# Fitting a minibinder to ribonuclease VapC

The binding site on ribonuclease VapC posed a problem of mixed chemistry. Its helices exposed leucine, methionine and tyrosine among arginines and glutamates, with a lysine on an adjoining loop. A binder had to cover the nonpolar surface while leaving each charged group a partner or access to water.

Target sequence: MSRPVLLDASAIIAYIRKEPGGEEVLQALMQGKQDFLVSAVQLVEVEGKLVSDGSFTPEQVRSRIHRLGHLLEVVPFEARAQKAAGFYYARRRPYDLSLGDALCLGLAEVLGADVMTAEQTWATIPDLPFQVLLIRRPSGEGA

Starting minibinder, 63 residues: GRAAMERSLRIYLPAVDLFFEFLDDPEDGTPFPPETRARLTRQFAQRTREFIAELERYLRGEA

The binder met this site with two helices and the loop between them. All structures were modelled, and every effect on binding described here came from calculation rather than experiment. Each mutant was built on the best design so far, the incumbent, and replaced it only if favored over it.

## Glu27→Asn/Phe32→Glu

In the binder's loop, Glu27 touched target Phe56 and formed a salt bridge with Arg64, while Phe32 rested on target Lys18. Predicted affinity was essentially unchanged. Asn27 held no lasting contact, and Glu32 sat near the like charge of target Glu23. Binder Asp25 took over the bridge to Arg64, which may have compensated.

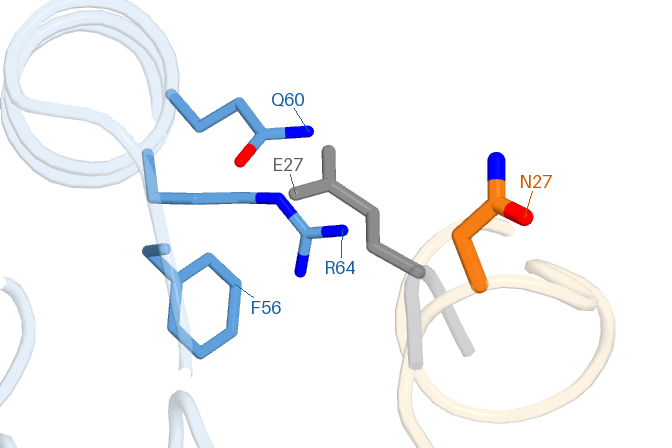
Glu27→Asn, with the old side chain in gray, the new one in orange, and target Phe56, Gln60 and Arg64 in blue. Each close-up shows one of several predicted models, with close polar atoms joined by dashes; the text counts only contacts that most of the models share.

## Leu18→Trp/Leu40→Asn

Leu18, on the binder's first helix, lay against target Arg67 and Leu71; Leu40, on the second, met target Glu23. The calculation disfavored this mutant. No reliable pose emerged, so contacts could not explain the result, though crowding by tryptophan and loss of nonpolar surface were both plausible.

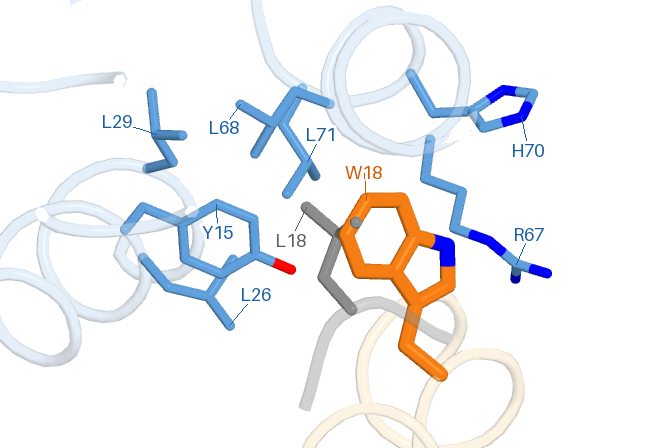
Leu18→Trp among target residues including Tyr15, Leu26, Arg67 and Leu71.

## Pro26→Gln/Glu27→Gln

Two neighbors in the binder's loop became glutamine: Pro26, which touched target Lys18, and Glu27, which engaged target Phe56 and Arg64. The mutant was neither favored nor disfavored by the calculation. Neither glutamine settled against the target, and binder Asp17 lost its bridge to target Arg67. The original loop contacts appeared dispensable in this background.

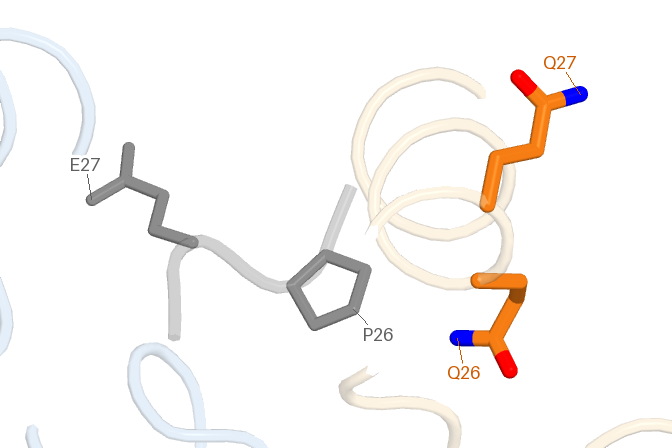
Pro26→Gln/Glu27→Gln, with the old binder laid onto the new pose and no target residue near enough to draw.

## Glu21→Leu/Gln43→Val

Binder Glu21, on the first helix, formed salt bridges with target Arg64 and Arg67; Gln43, on the second, hydrogen-bonded to target Gln27. Predicted affinity was much higher, and this mutant became the incumbent.

Leu21 still lay against both arginines, and Val43 touched target Gln27 and Met30. Binder Leu18 reached target Tyr15 and binder Asp28 paired with target Lys18, although binder Glu27 and Arg39 lost their bridges to Arg64 and Glu23. Covering methionine and the arginines' hydrocarbon stems may have been worth more than exposed ion pairs, but neither mutation was tested alone.

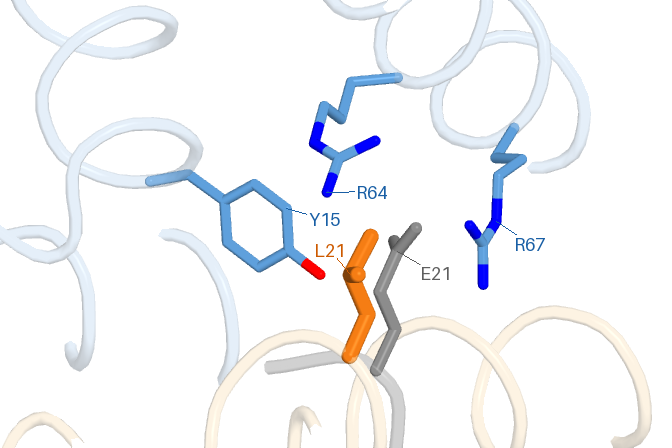
Glu21→Leu beside target Tyr15, Arg64 and Arg67.

## Asp17→Gly/Arg47→Leu

Asp17 of the binder's first helix paired with target Arg67, while Arg47 of the second only grazed target Met30. The calculation strongly disfavored the combination. Leu47 settled onto Met30, but Gly17 offered the target no stable contact. The missing charge, together with glycine's tendency to loosen helices, probably outweighed the added packing.

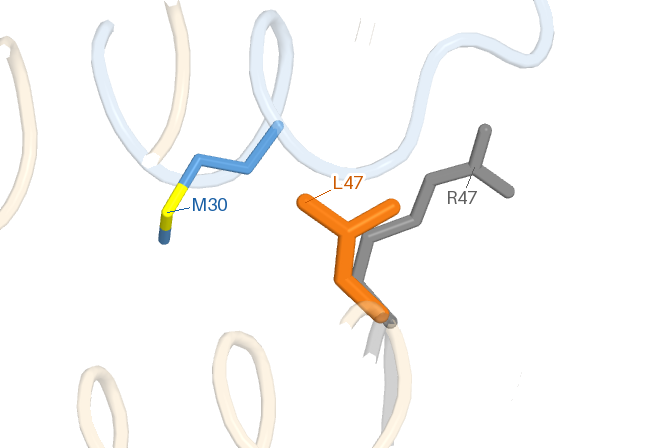
Arg47→Leu next to target Met30.

## Ala3→Arg/Leu21→Phe

On the binder's first helix, Ala3 had no regular partner, and Leu21 lay across target Arg64 and Arg67. Predicted affinity fell sharply. Arg3 remained unengaged and Phe21 touched the same arginines, but binder Leu18 and Leu40 lost contact with target Tyr15 and Gln27, respectively. The ring may have disturbed nearby packing, even though the earlier bridges from binder Glu27 and Arg39 returned.

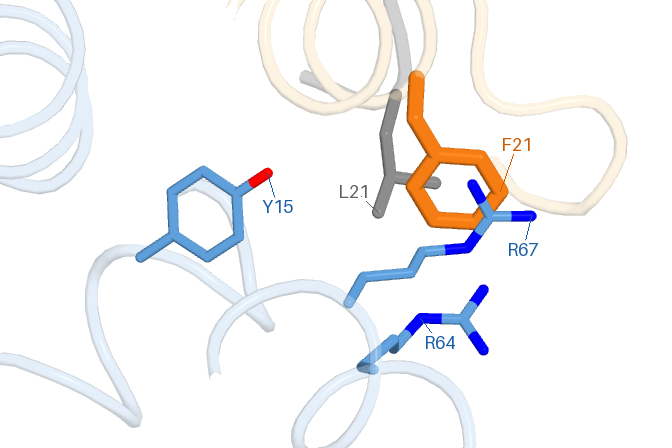
Leu21→Phe with target Tyr15, Arg64 and Arg67.

## Phe32→Tyr/Arg39→Tyr

Binder Phe32 leaned on target Lys18 from the loop. Arg39, on the second helix, paired with target Glu24 and hydrogen-bonded to Gln27. This mutant was heavily disfavored by the calculation. Tyr32 kept the lysine contact, and Tyr39 touched target Glu23 and hydrogen-bonded to Glu24, while binder Val43 parted from target Met30. Removing a positive charge beside the glutamates was one likely cost.

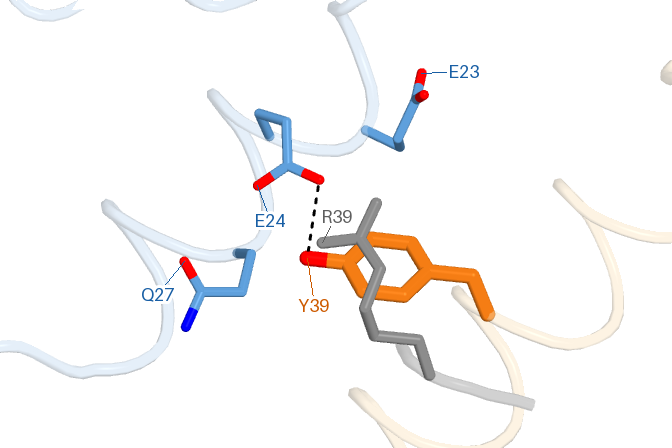
Arg39→Tyr facing target Glu23, Glu24 and Gln27.

## Ala15→Gln/Leu18→Ala

On the binder's first helix, Ala15 touched target Met30, and Leu18 nestled among target Tyr15, Arg67, Leu68 and Leu71. Predicted affinity stayed about level, and the incumbent was retained. Gln15 hydrogen-bonded to the backbone of target Leu29 and Met30 and lay against Met30 and Leu71. Ala18 kept only its backbone hydrogen bond to Tyr15. A gain at one position may have cancelled a loss at the other.

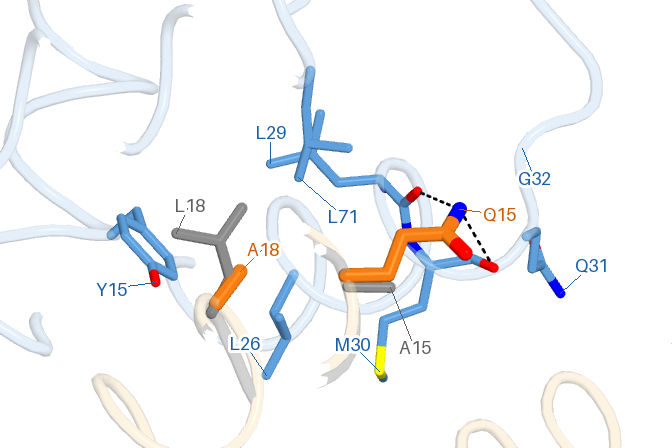
Ala15→Gln/Leu18→Ala with target residues including Tyr15, Leu29, Met30 and Leu71.

## Phe19→Ile/Phe22→Gln

Both rings belonged to the binder's first helix. Phe19 covered target Met30, while Phe22 sat among target Tyr15, Lys18, Gly22, Glu23 and Leu26. The mutant's predicted affinity was far lower. It could not be placed with confidence, so lost aromatic packing was only a suspected cause.

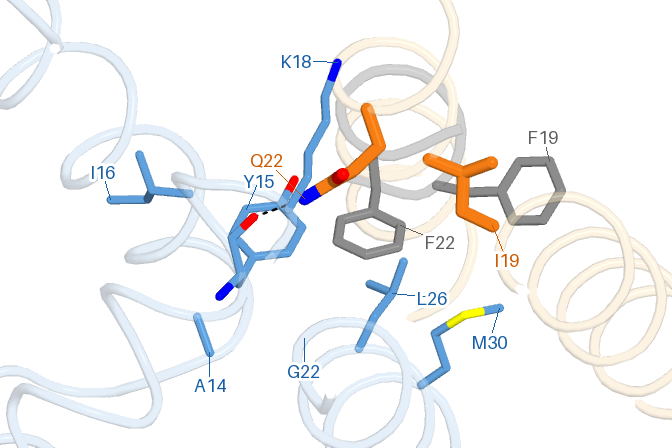
Phe19→Ile/Phe22→Gln with target residues including Tyr15, Lys18, Leu26 and Met30.

## Asp17→Met/Glu50→Arg

Binder Asp17 supplied a salt bridge to target Arg67, whereas Glu50, on the second helix, had no consistent target contact. The calculation disfavored this pair by a wide margin. The pose was too uncertain to interpret, although neutral methionine could not have preserved the ion pair.

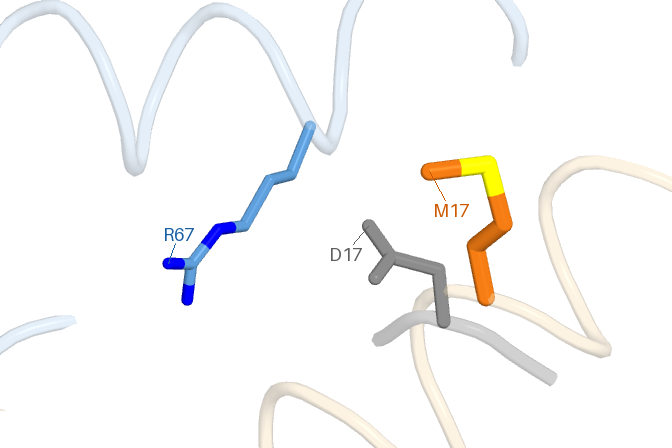
Asp17→Met near target Arg67.

## Asp17→Ala/Asp28→Glu

Binder Asp17 paired with target Arg67, and Asp28 in the loop held target Lys18 through packing, a salt bridge and a backbone hydrogen bond. Predicted affinity dropped steeply. With no trustworthy pose, the effect of removing one carboxylate could not be separated from that of extending the other.

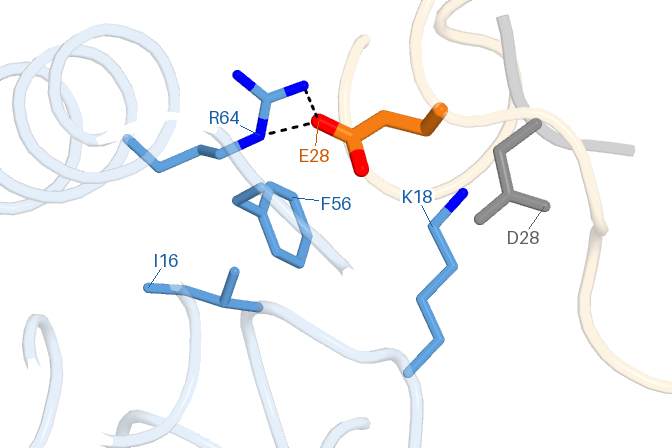
Asp28→Glu amid target Ile16, Lys18, Phe56 and Arg64.

## Glu27→Lys/Glu50→Pro

In the incumbent, loop residue Glu27 only brushed target Arg64, and Glu50 had no lasting partner on the target. The mutant was disfavored by the calculation. Lys27 hydrogen-bonded to the backbone of target Ser55 and touched Phe56, but binder Asp28 lost its bridge to target Lys18. Pro50 stayed unengaged. Proline may have strained the second helix, or lysine may have suited the basic surroundings poorly.

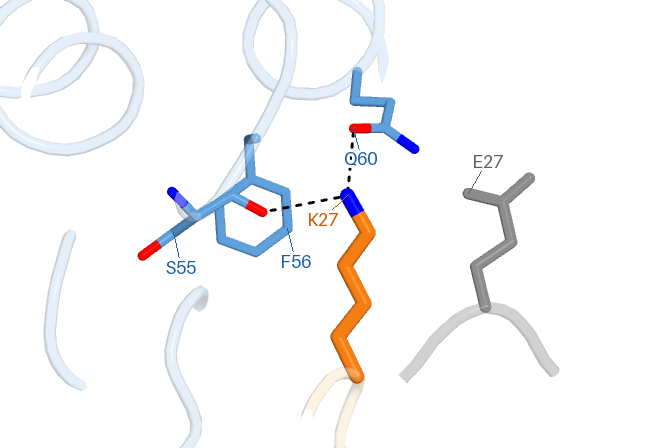
Glu27→Lys near target Ser55, Phe56 and Gln60, with the old binder laid onto the new pose.

## Leu18→Ala/Leu21→Met

Binder Leu18 contacted target Tyr15, Arg67, Leu68 and Leu71; a helical turn away, Leu21 covered target Arg64 and Arg67. Much lower predicted affinity followed. Met21 extended to Tyr15 and Leu68, while Ala18 retained just its backbone hydrogen bond. Flexible methionine apparently could not replace the lost leucine packing, and unlike the earlier Ala18 mutant, this binder lacked Gln15 as a possible offset.

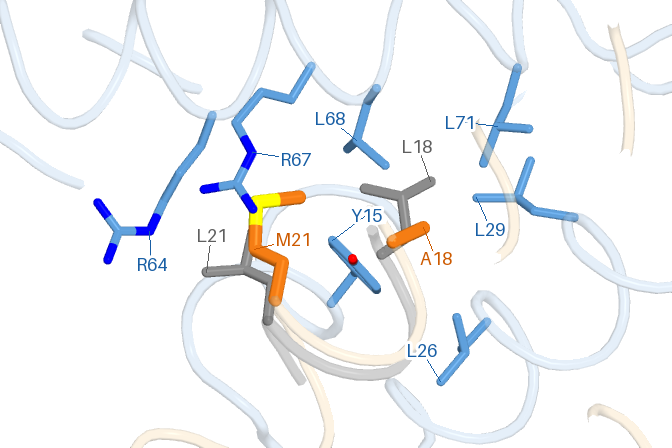
Leu18→Ala/Leu21→Met with target residues including Tyr15, Arg64, Arg67 and Leu68.

## Asp17→Gln/Phe22→Ser

On the binder's first helix, Asp17 bridged to target Arg67 and Phe22 filled the space by target Tyr15, Gly22 and Leu26. Predicted affinity was lower. Gln17 found no stable partner, Ser22 only skimmed target Lys18 and Leu26, and binder Leu18 separated from Tyr15. New bridges from binder Asp25 and Glu27 to target Arg67 and Arg64 may have cushioned these losses.

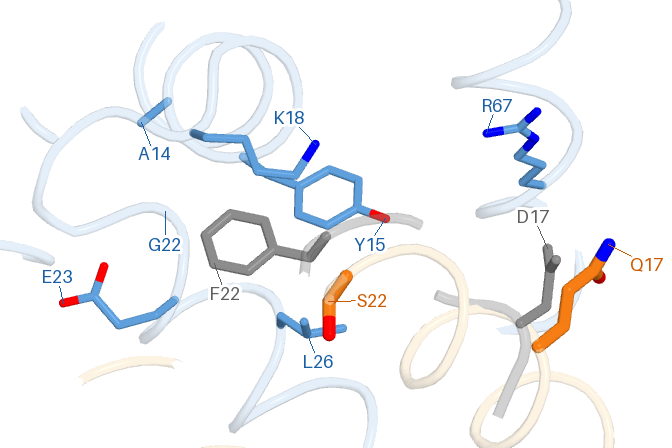
Asp17→Gln/Phe22→Ser with target residues including Tyr15, Lys18, Leu26 and Arg67.

## Pro14→Leu/Phe32→Tyr

Pro14, in the binder's first helix, rested against target His70 and Leu71, and Phe32 in the loop touched target Lys18. The calculation favored the incumbent over this mutant. Leu14 kept the same partners and Tyr32 added target Leu26, but binder Ile11, Ala15 and Asp17 lost their respective interactions with target Leu71, Met30 and Arg67. The larger side chains may have unseated the first helix.

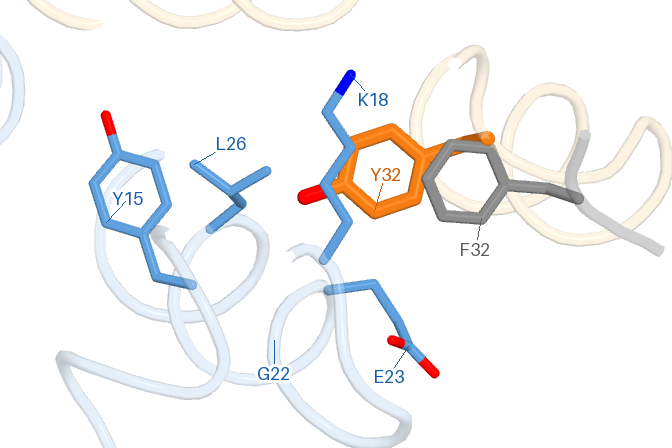
Phe32→Tyr with target residues including Lys18, Glu23 and Leu26.

## Ala15→Gln/Asp28→Asn

Binder Ala15 met target Met30 from the first helix, and Asp28 formed the loop's salt bridge with target Lys18. The calculation strongly favored this mutant, making it the incumbent.

Gln15 hydrogen-bonded to the backbone of target Leu29 and touched Met30 and Leu71. Asn28 gave up the ion pair but kept its other Lys18 contacts, reached target Phe56 and hydrogen-bonded to the backbone of target Ile16 and Arg17. Binder Glu27 also engaged target Gln60 and Arg64. Amides can donate hydrogen bonds to backbone carbonyls, which the old side chains could not, and this plausibly explained the joint gain.

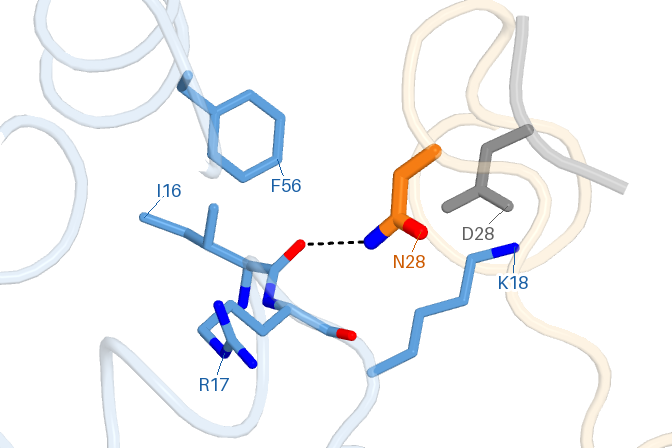
Asp28→Asn beside target Ile16, Arg17, Lys18 and Phe56.

## Phe22→Ile/Asn28→Glu

Binder Phe22 occupied its patch around target Tyr15 and Leu26, while Asn28 bonded to the target backbone from Ile16 to Lys18. Predicted affinity was far below the incumbent's. The pose shifted: Ile22 touched target Leu26 and Met30, and Glu28 traded the Ile16 and Arg17 bonds for a bridge to target Arg64. Binder Asp17 lost its bridge to Arg67, and binder Leu18 left Tyr15. The ring and the amide had probably helped hold the binder in register.

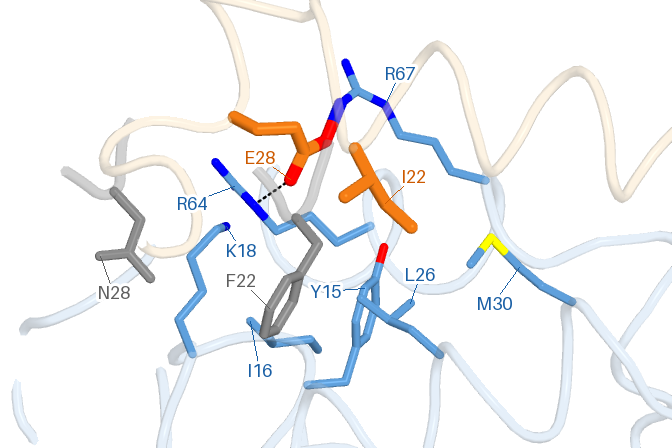
Phe22→Ile/Asn28→Glu with target residues including Lys18, Leu26, Met30 and Arg64.

## Pro14→Ala/Phe32→Val

Binder Pro14 faced target His70 and Leu71 from the first helix, and Phe32 lay on target Lys18 from the loop. Predicted affinity was higher, and both mutations passed into the incumbent. Ala14 kept proline's partners, while Val32 scarcely reached Lys18. Binder Glu27 gained contact with target Phe56 but lost its hydrogen bond to Gln60, and binder Leu21 left target Arg64. These contacts did not clearly explain the gain; alanine may simply have suited the helix better.

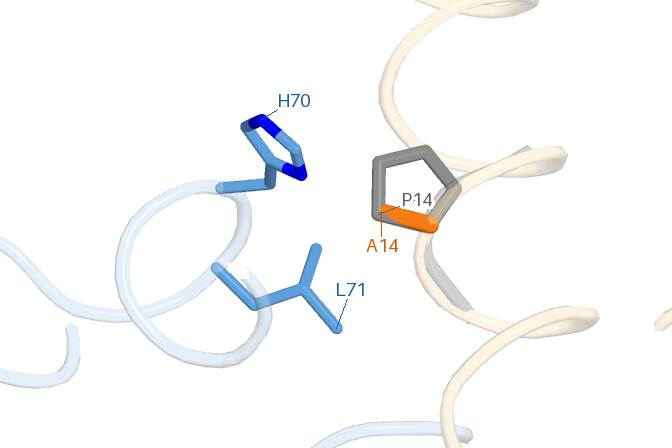
Pro14→Ala against target His70 and Leu71.

## Leu21→Phe/Arg39→Lys

Binder Leu21 rested on target Arg67, while Arg39 paired with target Glu24 and hydrogen-bonded to Gln27. The calculation disfavored the mutant. Phe21 touched target Arg64 and Arg67, Lys39 kept the salt bridge without the hydrogen bond, and binder Glu27 drew away from target Phe56. Either the bulky ring or lysine's more limited hydrogen bonding could have been responsible.

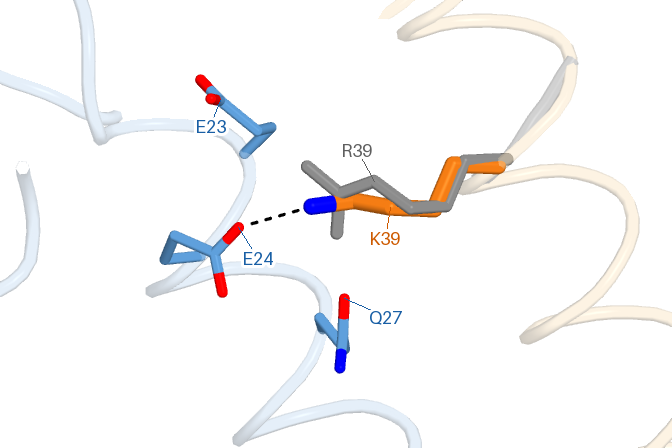
Arg39→Lys opposite target Glu23, Glu24 and Gln27.

## The overall best design

Final sequence: GRAAMERSLRIYLAQVDLFFLFLDDPENGTPVPPETRARLTRVFAQRTREFIAELERYLRGEA

The best design carried Pro14→Ala/Ala15→Gln/Glu21→Leu/Asp28→Asn/Phe32→Val/Gln43→Val. Its predicted affinity was much higher than that of the starting binder, and its interface was modelled with confidence.

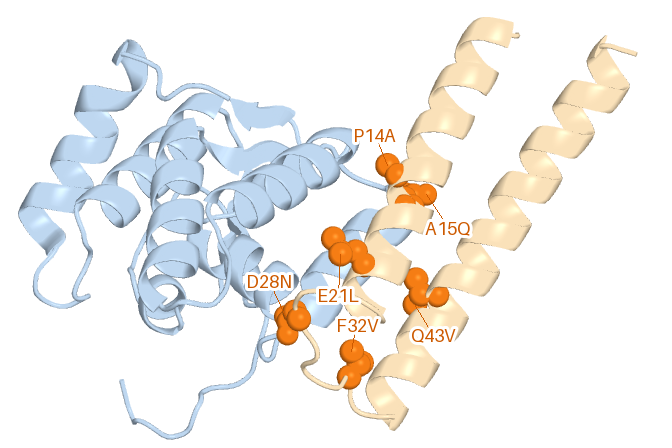
The whole final complex, with the target in pale blue, the binder in pale orange, and side chains that differ from the start as orange spheres.

## What VapC wanted from a binder

Because mutations came in pairs, preferences at single positions remained inferences. The predictions favored a nonpolar face on the binder's first helix: Phe22 against target Tyr15 and Leu26, Leu18 by target Leu68 and Leu71, and Leu21 along target Arg67. Binder Val43 joined Phe19 and Phe44 around target Met30. Smaller residues, alanine and valine, were favored together at binder positions 14 and 32.

Around that core, the predictions favored neutral amides at binder positions 15 and 28, within reach of the target's backbone. They also favored keeping binder Asp17 opposite target Arg67, and binder Arg39 by target Glu24 and Gln27. The charge at binder position 27 seemed less important, at least in the starting design.

The calculations argued against replacing binder Asp17, Phe22 or Arg39. They also disfavored mutants carrying leucine at binder position 14, tryptophan at 18, phenylalanine or methionine at 21, glutamate at 28, tyrosine at 32, or a new glycine or proline within a helix. Salt bridges alone were a poor guide: both large gains in predicted affinity removed an acidic side chain from an ion pair, while adding nonpolar packing or hydrogen bonds to the target's backbone.